# Fitting a nanobody to a bacterial replication protein

Our target is a bacterial replication protein, or possibly one domain of it: MSSYEYQSVMNNTKWQEIRNAMNDCSINTIWRIQNFKTKYISNWDGDWFYHFKGNYKSIEWLEIKIENLEEKDQLINILRTINVPGEAKGDVIKVYGYVQNSNSVNYL

Our binder is a nanobody of 124 residues, and it starts out like this: QVQLQESGGGLVQPGSSLRLSCAASGFTLREANLHWVRQAPGKGPEWVSSIKAGSGNTNYATSVKGRFSISRDNPSKTLYLQMNSLRPEDSAVYYCAAFPKVRVGGGTETKGYRGQGTQVTVSS

Backbone model:
């Protein structure tokens, strides 16, 4: 899949802000990522600080899973202050690192 | 200075229980996010469980949910992992990890620390 069909919609600063916010908040979350080039999807991981660090340009998307749906609105509010492209589907929030050029970019 | 030391591993049969301990010093346990991570030979690190700073909310990997229990004892500065119904696939070196806020110059920052690990082997 050629890179001219996709656009990058995140930067290292916003990924770092997500890392810090998820690590510092009281909400239990787990995350996984898809690698943009290889399409490999990581296992779910609860370690934001040690494991969600660096290599941000490789992230096609990040999924954040919520254990307690009552905390979903609070989590969305945290992510809104960072202003990230993404969508919420049930107990999962997806943050896009890349989107196809033909698609509109939705923000949380 | 921050130190973490795991203990309680060993060789056990399938279906057995073990309780891992992580002795912590150099920070306030309640104020750090705390994790158990494991690594089997030939595999990358696998997150097992977490307990959040302050609230004490717990979370578990799907592969261990219902069998493992994370807890902390703030007075004794010890993090625990109770492992029940152990399976051969649980065999790994288990590490505790802590993310305290520490002083750096004129401010504070969060730093990550991990112990040297304790071996758990589940084999008949």
């Amino acid at each position: 899949m050629s890179s001219y069909e996709y656009q990058s919609v995140m930067n290292n600063t916003k990924w770092q802000e997500i890392r810090n916010a998820m690590n510092d908040c009281s909400i239990n979350t787990i995350w996984r990522i898809q690698n943009f080039k290889t399409k490999y999807i990581s296992n779910w991981d609860g370690d934001w600080f040690y494991h969600f660090k660096g290599n941000y340009k490789s992230i096609e998307w990040l999924e954040i899973k919520i254990e307690n749906l009552e905390e979903k609105d609070q989590l969305i509010n945290i992510l809104r202050t960072i202003n990230v492209p993404g969508e919420a589907k049930g107990d999962v929030i997806k943050v896009y690192g890349y989107v196809q050029n033909s698609n509109s970019v939705n923000y949380l | 200075q921050v130190q973490l030391q795991e203990s309680g591993g060993g060789l056990v049969q399938p279906g057995s229980s073990l309780r891992l301990s992580c002795a912590a010093s150099g920070f306030t346990l309640r104020e750090a996010n705390l994790h158990w991570v494991r690594q089997a030979p030939g595999k990358g690190p696998e997150w097992v469980s977490s307990i959040k700073a302050g609230s004490g909310n717990t979370n578990y990997a799907t592969s261990v949910k219902g069998r493992f229990s994370i807890s902390r004892d703030n007075p004794s500065k010890t993090l625990y992992l109770q492992m029940n119904s152990l399976r051969p696939e649980d065999s790994a070196v288990y590490y505790c990890a802590a993310f305290p806020k520490v002083r750096v110059g004129g401010g504070t920052e969060t730093k990550g620390y991990r112990g040297q690990g304790t071996q758990v082997t589940v084999s008949s």

The site we will look at has two main parts. One runs from target M22 to I30, passing from a helix through a loop into a strand, and offers polar side chains and backbone groups. The other is a loop region from W44 to H51, rich in aromatic and acidic residues. Target E67 and E71 complete the site.

Numbering is sequential along each chain, with no antibody scheme. Every structure here is computed, and every verdict on binding is a prediction drawn from a modelled interface, with nothing measured. A script makes each design by mutating the current lead. At first that is the starting nanobody, which has no reliable predicted position on the target.

## Across the three CDRs

We begin with H35Y at the end of CDR1 and K52F in CDR2, and the design ranks lower than the start. Both mutations bring in large aromatic rings, which can bury a lot of surface when they have somewhere to fit. Neither design is placed reliably, so we have no contacts to explain the drop.

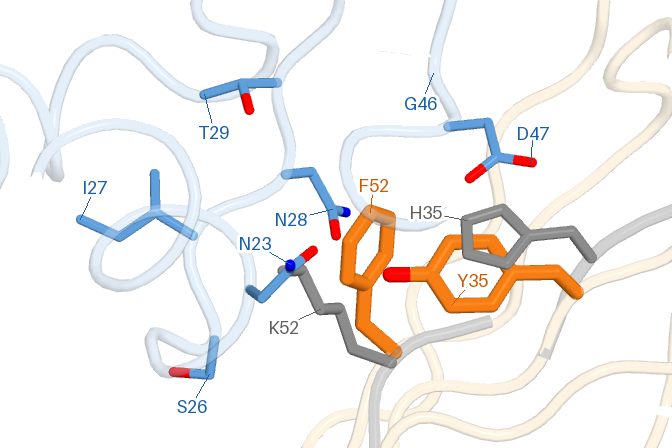
Binder mutations K52F and H35Y, with old side chains in gray and new ones in orange, appear with target residues including N23, S26, N28 and D47 in blue. In every panel, a dashed line is a polar contact in that particular model; only those that persist from model to model count as bonds in the text.

Next come F99L and G112I, at the two ends of CDR3, a pair predicted to be harmful. Leucine replaces a ring, and isoleucine restricts a backbone that glycine leaves flexible. The placement stays uncertain, so we cannot say whether either change is the cause.

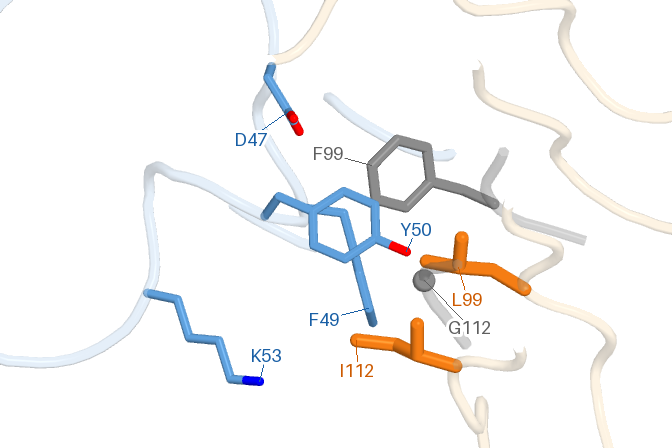
Binder mutations F99L and G112I are shown with target D47, F49, Y50 and K53.

With K52L and N59M, both in CDR2, the modelled interaction gets weaker. A charge and an amide give way to two hydrophobic side chains, and the greasier loop still finds no dependable footing.

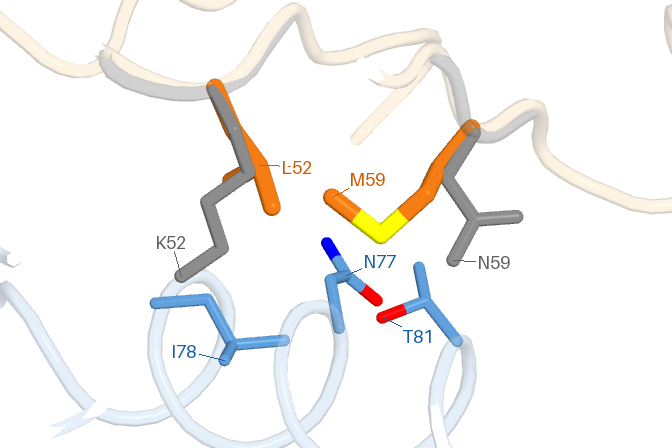
K52L and N59M appear with target N77, I78 and T81, the old binder laid onto the new pose.

Back in CDR3, the combination of F99G and G112K ranks lower. In effect it moves a glycine from one end of the loop to the other, removes a ring and adds a positive charge. No trustworthy binding geometry emerges.

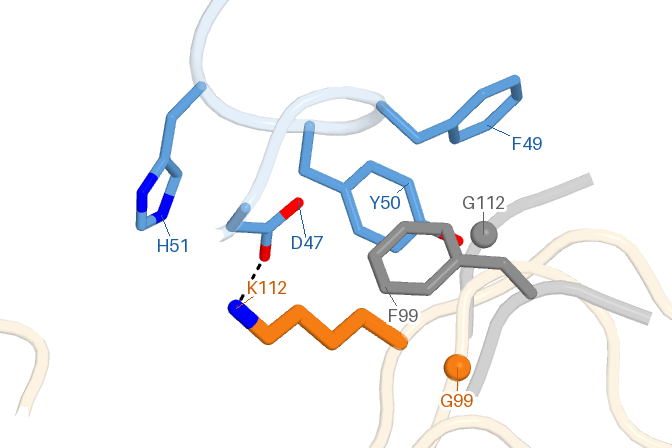
Binder mutations F99G and G112K are drawn with target D47, F49, Y50 and H51.

Now take N57W in CDR2 with T110R in CDR3, which together are predicted to be damaging. Two small polar residues become much larger, one aromatic and one cationic. What they might touch remains unresolved.

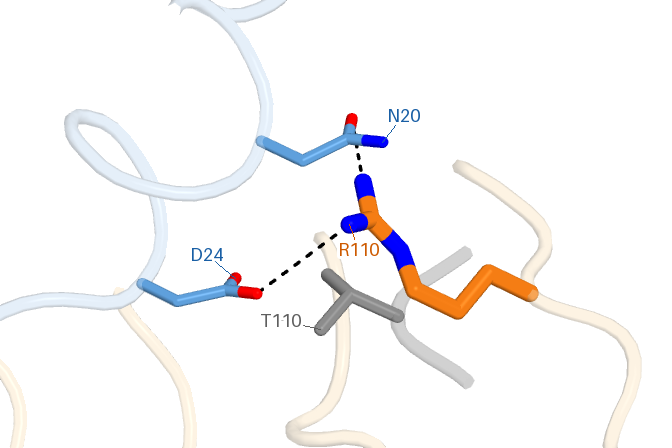
T110R appears with target N20 and D24, the old binder superimposed on the new pose.

N33H in CDR1 and K111F in CDR3 weaken the modelled interaction. Each loop gains a ring and CDR3 gives up a charge, but the complex is too uncertain to supply a structural reason.

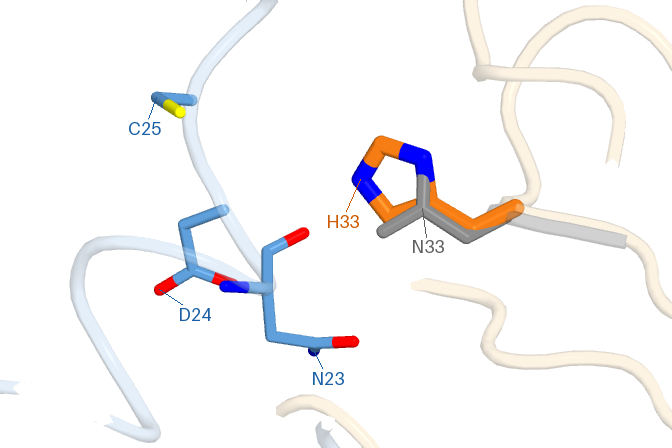
Binder mutation N33H is shown with target N23, D24 and C25.

G54Y in CDR2 and K111Q in CDR3 are predicted to be harmless, ranking about level with the start. A glycine becomes bulky and a lysine becomes neutral, yet without a settled pose this tolerance tells us little. The starting nanobody remains the current lead.

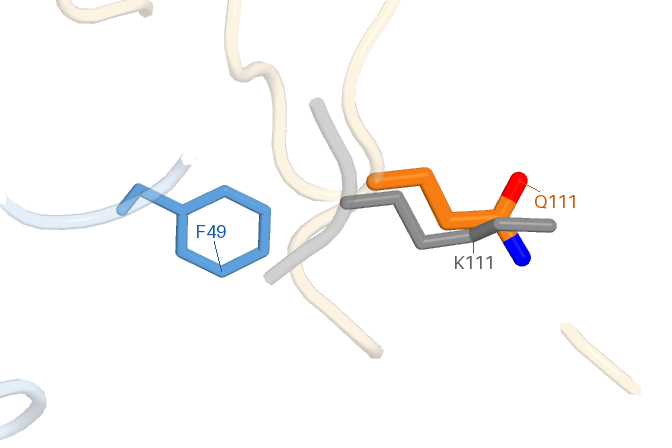
Binder mutation K111Q is drawn with target F49.

We return to CDR2 for K52V and N59H, and the design ranks lower. Position 52 gets a short branched side chain and position 59 an imidazole ring. Once again, there are no reliable contacts to interpret.

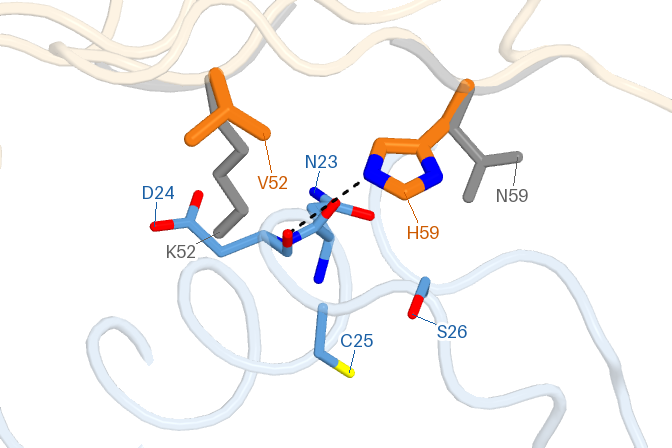
K52V and N59H appear with target N23 through S26, the old binder laid onto the new pose.

## Around positions 99 and 110 in CDR3

F99R with G112K is predicted to be harmful. Two added positive charges might seem to suit a site with several acidic residues, but the nanobody still has no well-defined position. Complementary charge alone is apparently not enough here.

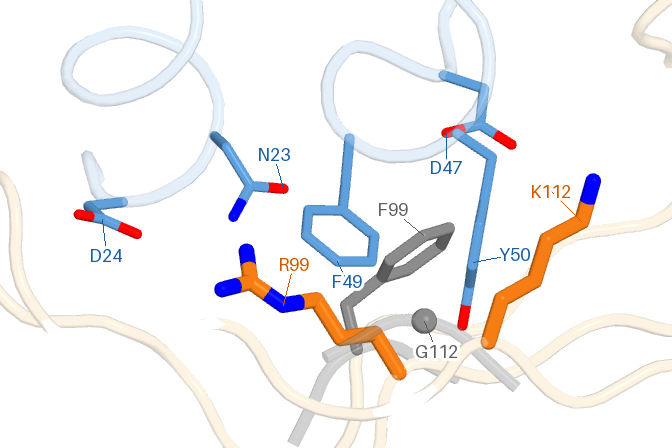
Binder mutations F99R and G112K are shown with target N23, D24, D47, F49 and Y50.

F99N with T110N is predicted to be helpful. For the first time we have a pose reliable enough to read. Both new asparagines rest against target F49, and binder N110 also forms a hydrogen bond to target D24.

A small neutral amide can lie against a ring and still donate a hydrogen bond, which plausibly suits this mixed aromatic and acidic patch. The mutations arrive together, so we cannot divide the credit. Both are carried forward in the current lead.

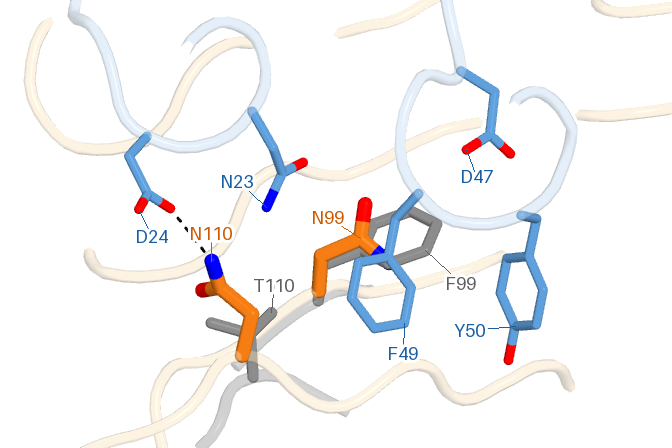
Binder mutations F99N and T110N are shown with target N23, D24, D47, F49 and Y50.

On that background, K52G in CDR2 and N110W in CDR3 make the modelled interaction stronger. Before the change, binder K52 hydrogen bonds to the backbone of target M22 and C25 and leans on S26; glycine only grazes target S26 and N28. At binder position 110, tryptophan gives up the D24 hydrogen bond and the F49 contact, and lies against target N23 and D24.

The surroundings adjust too. Binder N33 switches its hydrogen bond from target N23 to the backbone of C25. Binder W47 gains contact with target W44, and binder S50 with target N28, while the backbone of binder T58 loses its bond to N28. Removing the long lysine may let this face settle more comfortably, although neither mutation is tested alone. This design becomes the current lead.

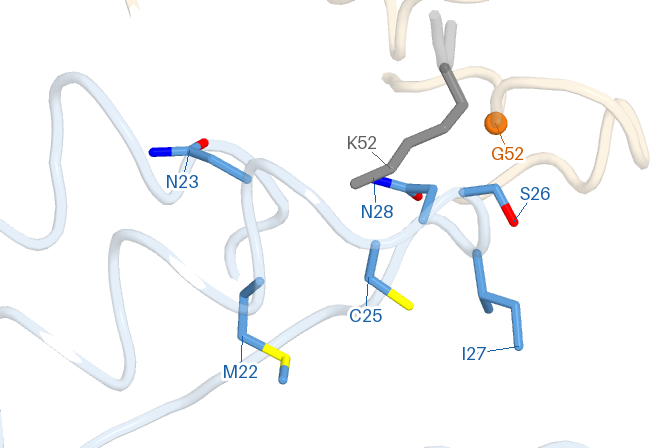
Binder mutation K52G appears with target M22, N23 and C25 through N28.

## CDR2 and the target loop around N28

S50T and A53V, both in CDR2, rank far lower than the current lead. In the lead, binder S50 sits against target N28, while binder A53 touches target S26 and shares a main-chain hydrogen bond with it. After the mutations, the nanobody can no longer be placed reliably. Both new side chains branch right next to the backbone, so one or both may crowd this close approach.

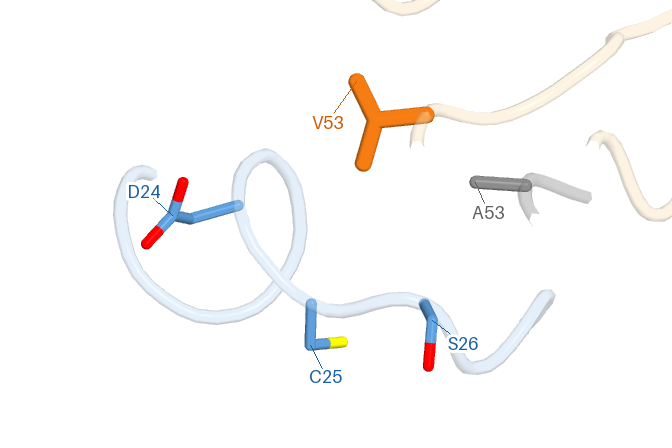
Binder mutation A53V is drawn with target D24, C25 and S26.

N33V in CDR1 and N59E in CDR2 are predicted to be severely damaging. In the lead, binder N33 bonds to the backbone of target C25, and binder N59 bonds to both the backbone and side chain of target N28 while touching I30. The variant has no dependable pose. Neither valine nor a charged glutamate can donate a side-chain hydrogen bond, which may be why they cannot stand in for these amides.

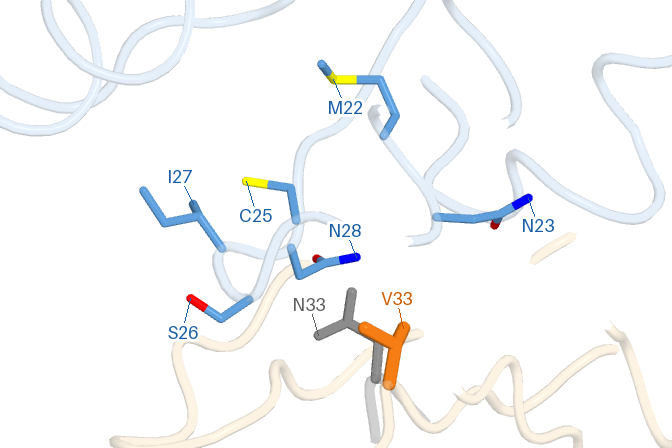
N33V appears with target M22, N23 and C25 through N28, the variant laid onto the earlier design's pose.

With S55T and N57S in CDR2, the modelled interaction gets much weaker. Binder position 55 is peripheral either way, brushing target S26 as serine and E71 as threonine. Binder N57, however, lies against target I27 and N28 and bonds to the N28 backbone, whereas serine offers only a bond from its own backbone to N28.

The contact between binder S50 and target N28 also disappears, as does the main-chain bond between binder A53 and target S26. Two conservative-looking mutations seem to loosen a whole network, and neither is kept.

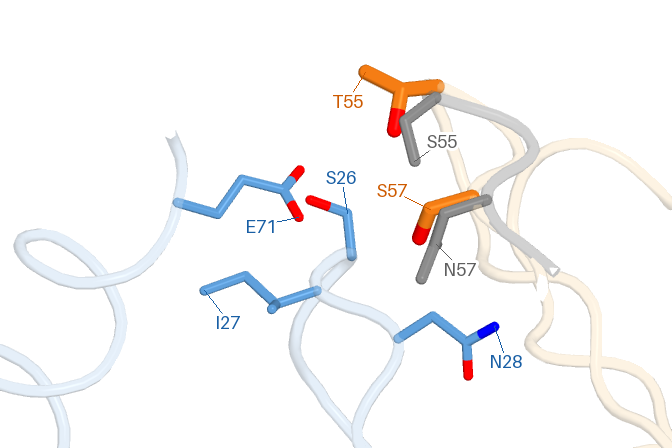
Binder mutations N57S and S55T are shown with target S26, I27, N28 and E71.

## CDR2 and CDR3 against target S26, D24 and F49

Now A53H in CDR2 comes with W110N in CDR3, and the design ranks higher. Histidine keeps both of alanine's interactions with target S26. The restored asparagine trades tryptophan's packing against target N23 and D24 for a hydrogen bond to D24 and contact with F49.

Three binder backbone groups gain hydrogen bonds: framework P45 to target H51, S50 to target N28, and G54 to the backbone of target S26. In exchange, binder W47 leaves target W44, binder N59 loses its bond to the N28 side chain, and binder G112 loses a backbone bond to target Y50. The benefit may lie in this overall adjustment. Both mutations enter the current lead.

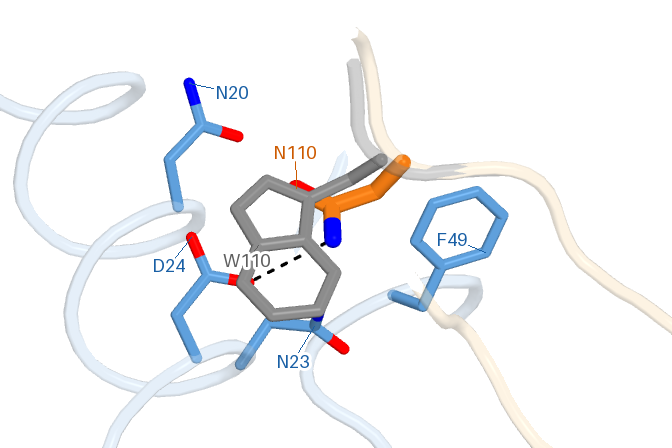
Binder mutation W110N is drawn with target N20, N23, D24 and F49.

Pairing S50T in CDR2 with N110S in CDR3 is predicted to be very harmful. Threonine loses the backbone bond and close packing that serine has with target N28, and merely skims N28 and G46. Binder S110 bonds to target N23, leaving D24 and F49.

Binder N33 shifts from the backbone of target C25 to that of N23. Binder H35 and V37 now meet target D47 and H51, while binder W47 and P45 lose those respective partners, suggesting that the whole face has slipped. Both designs containing S50T fall steeply, which makes it a suspect, though it is never tested alone.

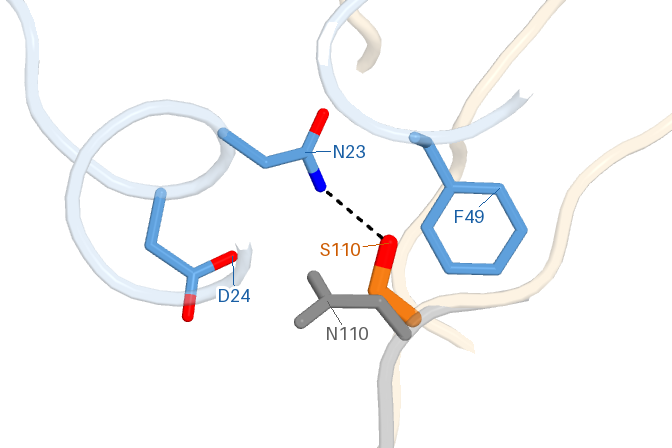
Binder mutation N110S appears with target N23, D24 and F49.

H53A in CDR2 with N99D in CDR3 ranks far lower. Alanine retains the interactions with target S26. Binder N99 rests on target F49 and bonds through its backbone to N23, but aspartate hardly reaches either. Hydrogen bonds from binder S50 and N59 to target N28, and from binder N110 to target D24, are lost, although binder S55 gains one to target E71.

Because earlier leads carry A53, suspicion falls on the aspartate. It has nearly the shape of asparagine, but its charge may be costly beside an aromatic ring on an acidic surface.

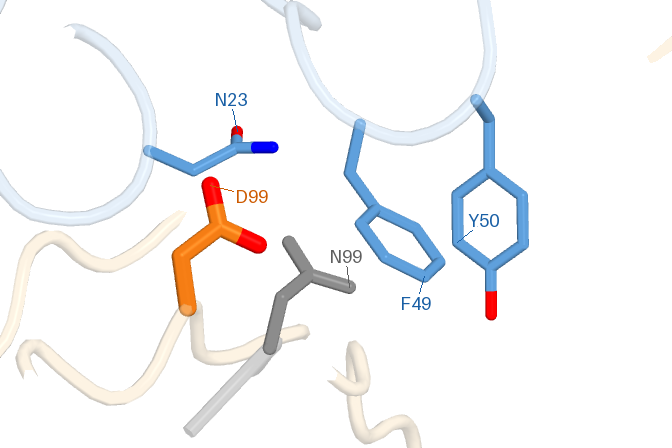
Binder mutation N99D is shown with target N23, F49 and Y50.

H53G in CDR2 and N110T in CDR3 are predicted to be tolerated, ranking about the same, so the current lead stays. Glycine loses the packing against target S26 but keeps the main-chain bond. Threonine loses the bond to target D24 but still touches F49.

Binder G54 also loses its bond to target S26. New packing of binder N33 against target S26 and N28, and a bond from binder S55 to target E71, may compensate. Notice that threonine is the original residue at 110, which hints that F99N matters more in the earlier asparagine pair.

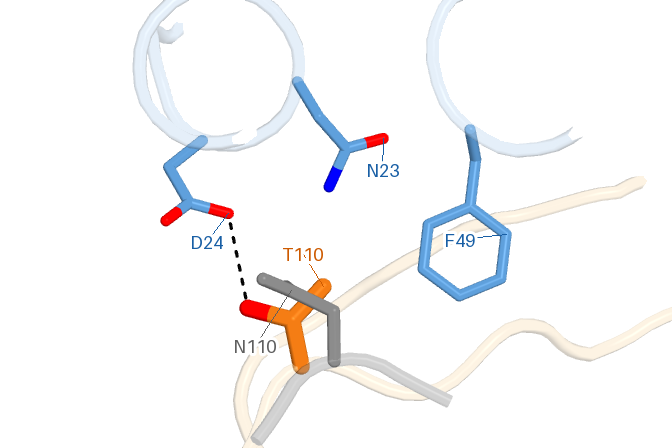
Binder mutation N110T is drawn with target N23, D24 and F49.

## The interface as a whole

The best design overall carries K52G, A53H, F99N and T110N: QVQLQESGGGLVQPGSSLRLSCAASGFTLREANLHWVRQAPGKGPEWVSSIGHGSGNTNYATSVKGRFSISRDNPSKTLYLQMNSLRPEDSAVYYCAANPKVRVGGGTENKGYRGQGTQVTVSS

It ranks far higher than the start, and its interface is predicted with confidence.

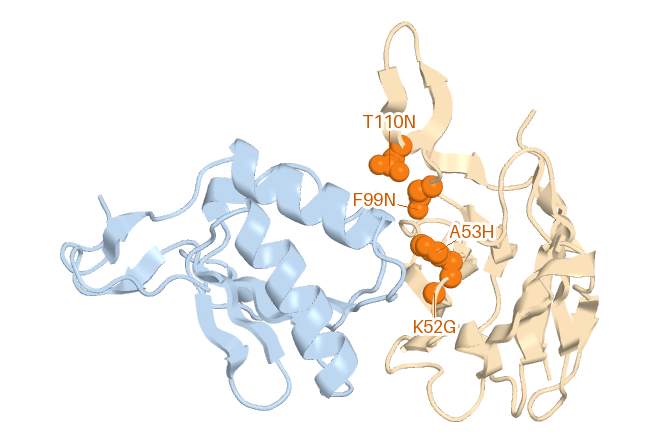
The whole final complex shows the target in pale blue and the binder in pale orange, with side chains that differ from the start as orange spheres.

So what does this target want? Along its loop from C25 to N28, the predictions favor a close fit rich in backbone hydrogen bonds. Binder asparagines 33, 57 and 59 reach the target's main chain, with N57 also touching target I27 and N59 touching I30. Small residues are favored at binder positions 50 and 52. Positions 53 and 54 meet target S26 through their backbones, and histidine, alanine and glycine at 53 all support that bond.

In CDR3, the predictions favor a neutral asparagine at 99 against target F49. Position 110 is more permissive, with asparagine, threonine and tryptophan all appearing in well-ranked designs. Three unmutated binder residues complete the modelled interface: K101 forms a salt bridge with target D24, framework W47 covers target I30 and D45 through D47, and the P45 backbone bonds to target H51.

Remembering that every mutation comes with a partner, the predictions argue against charge at binder position 99, branching next to the backbone at 50 or 53, serine at 110, and replacing the amides at 33, 57 and 59. They favor compact, neutral, polar side chains that let the two backbones come close.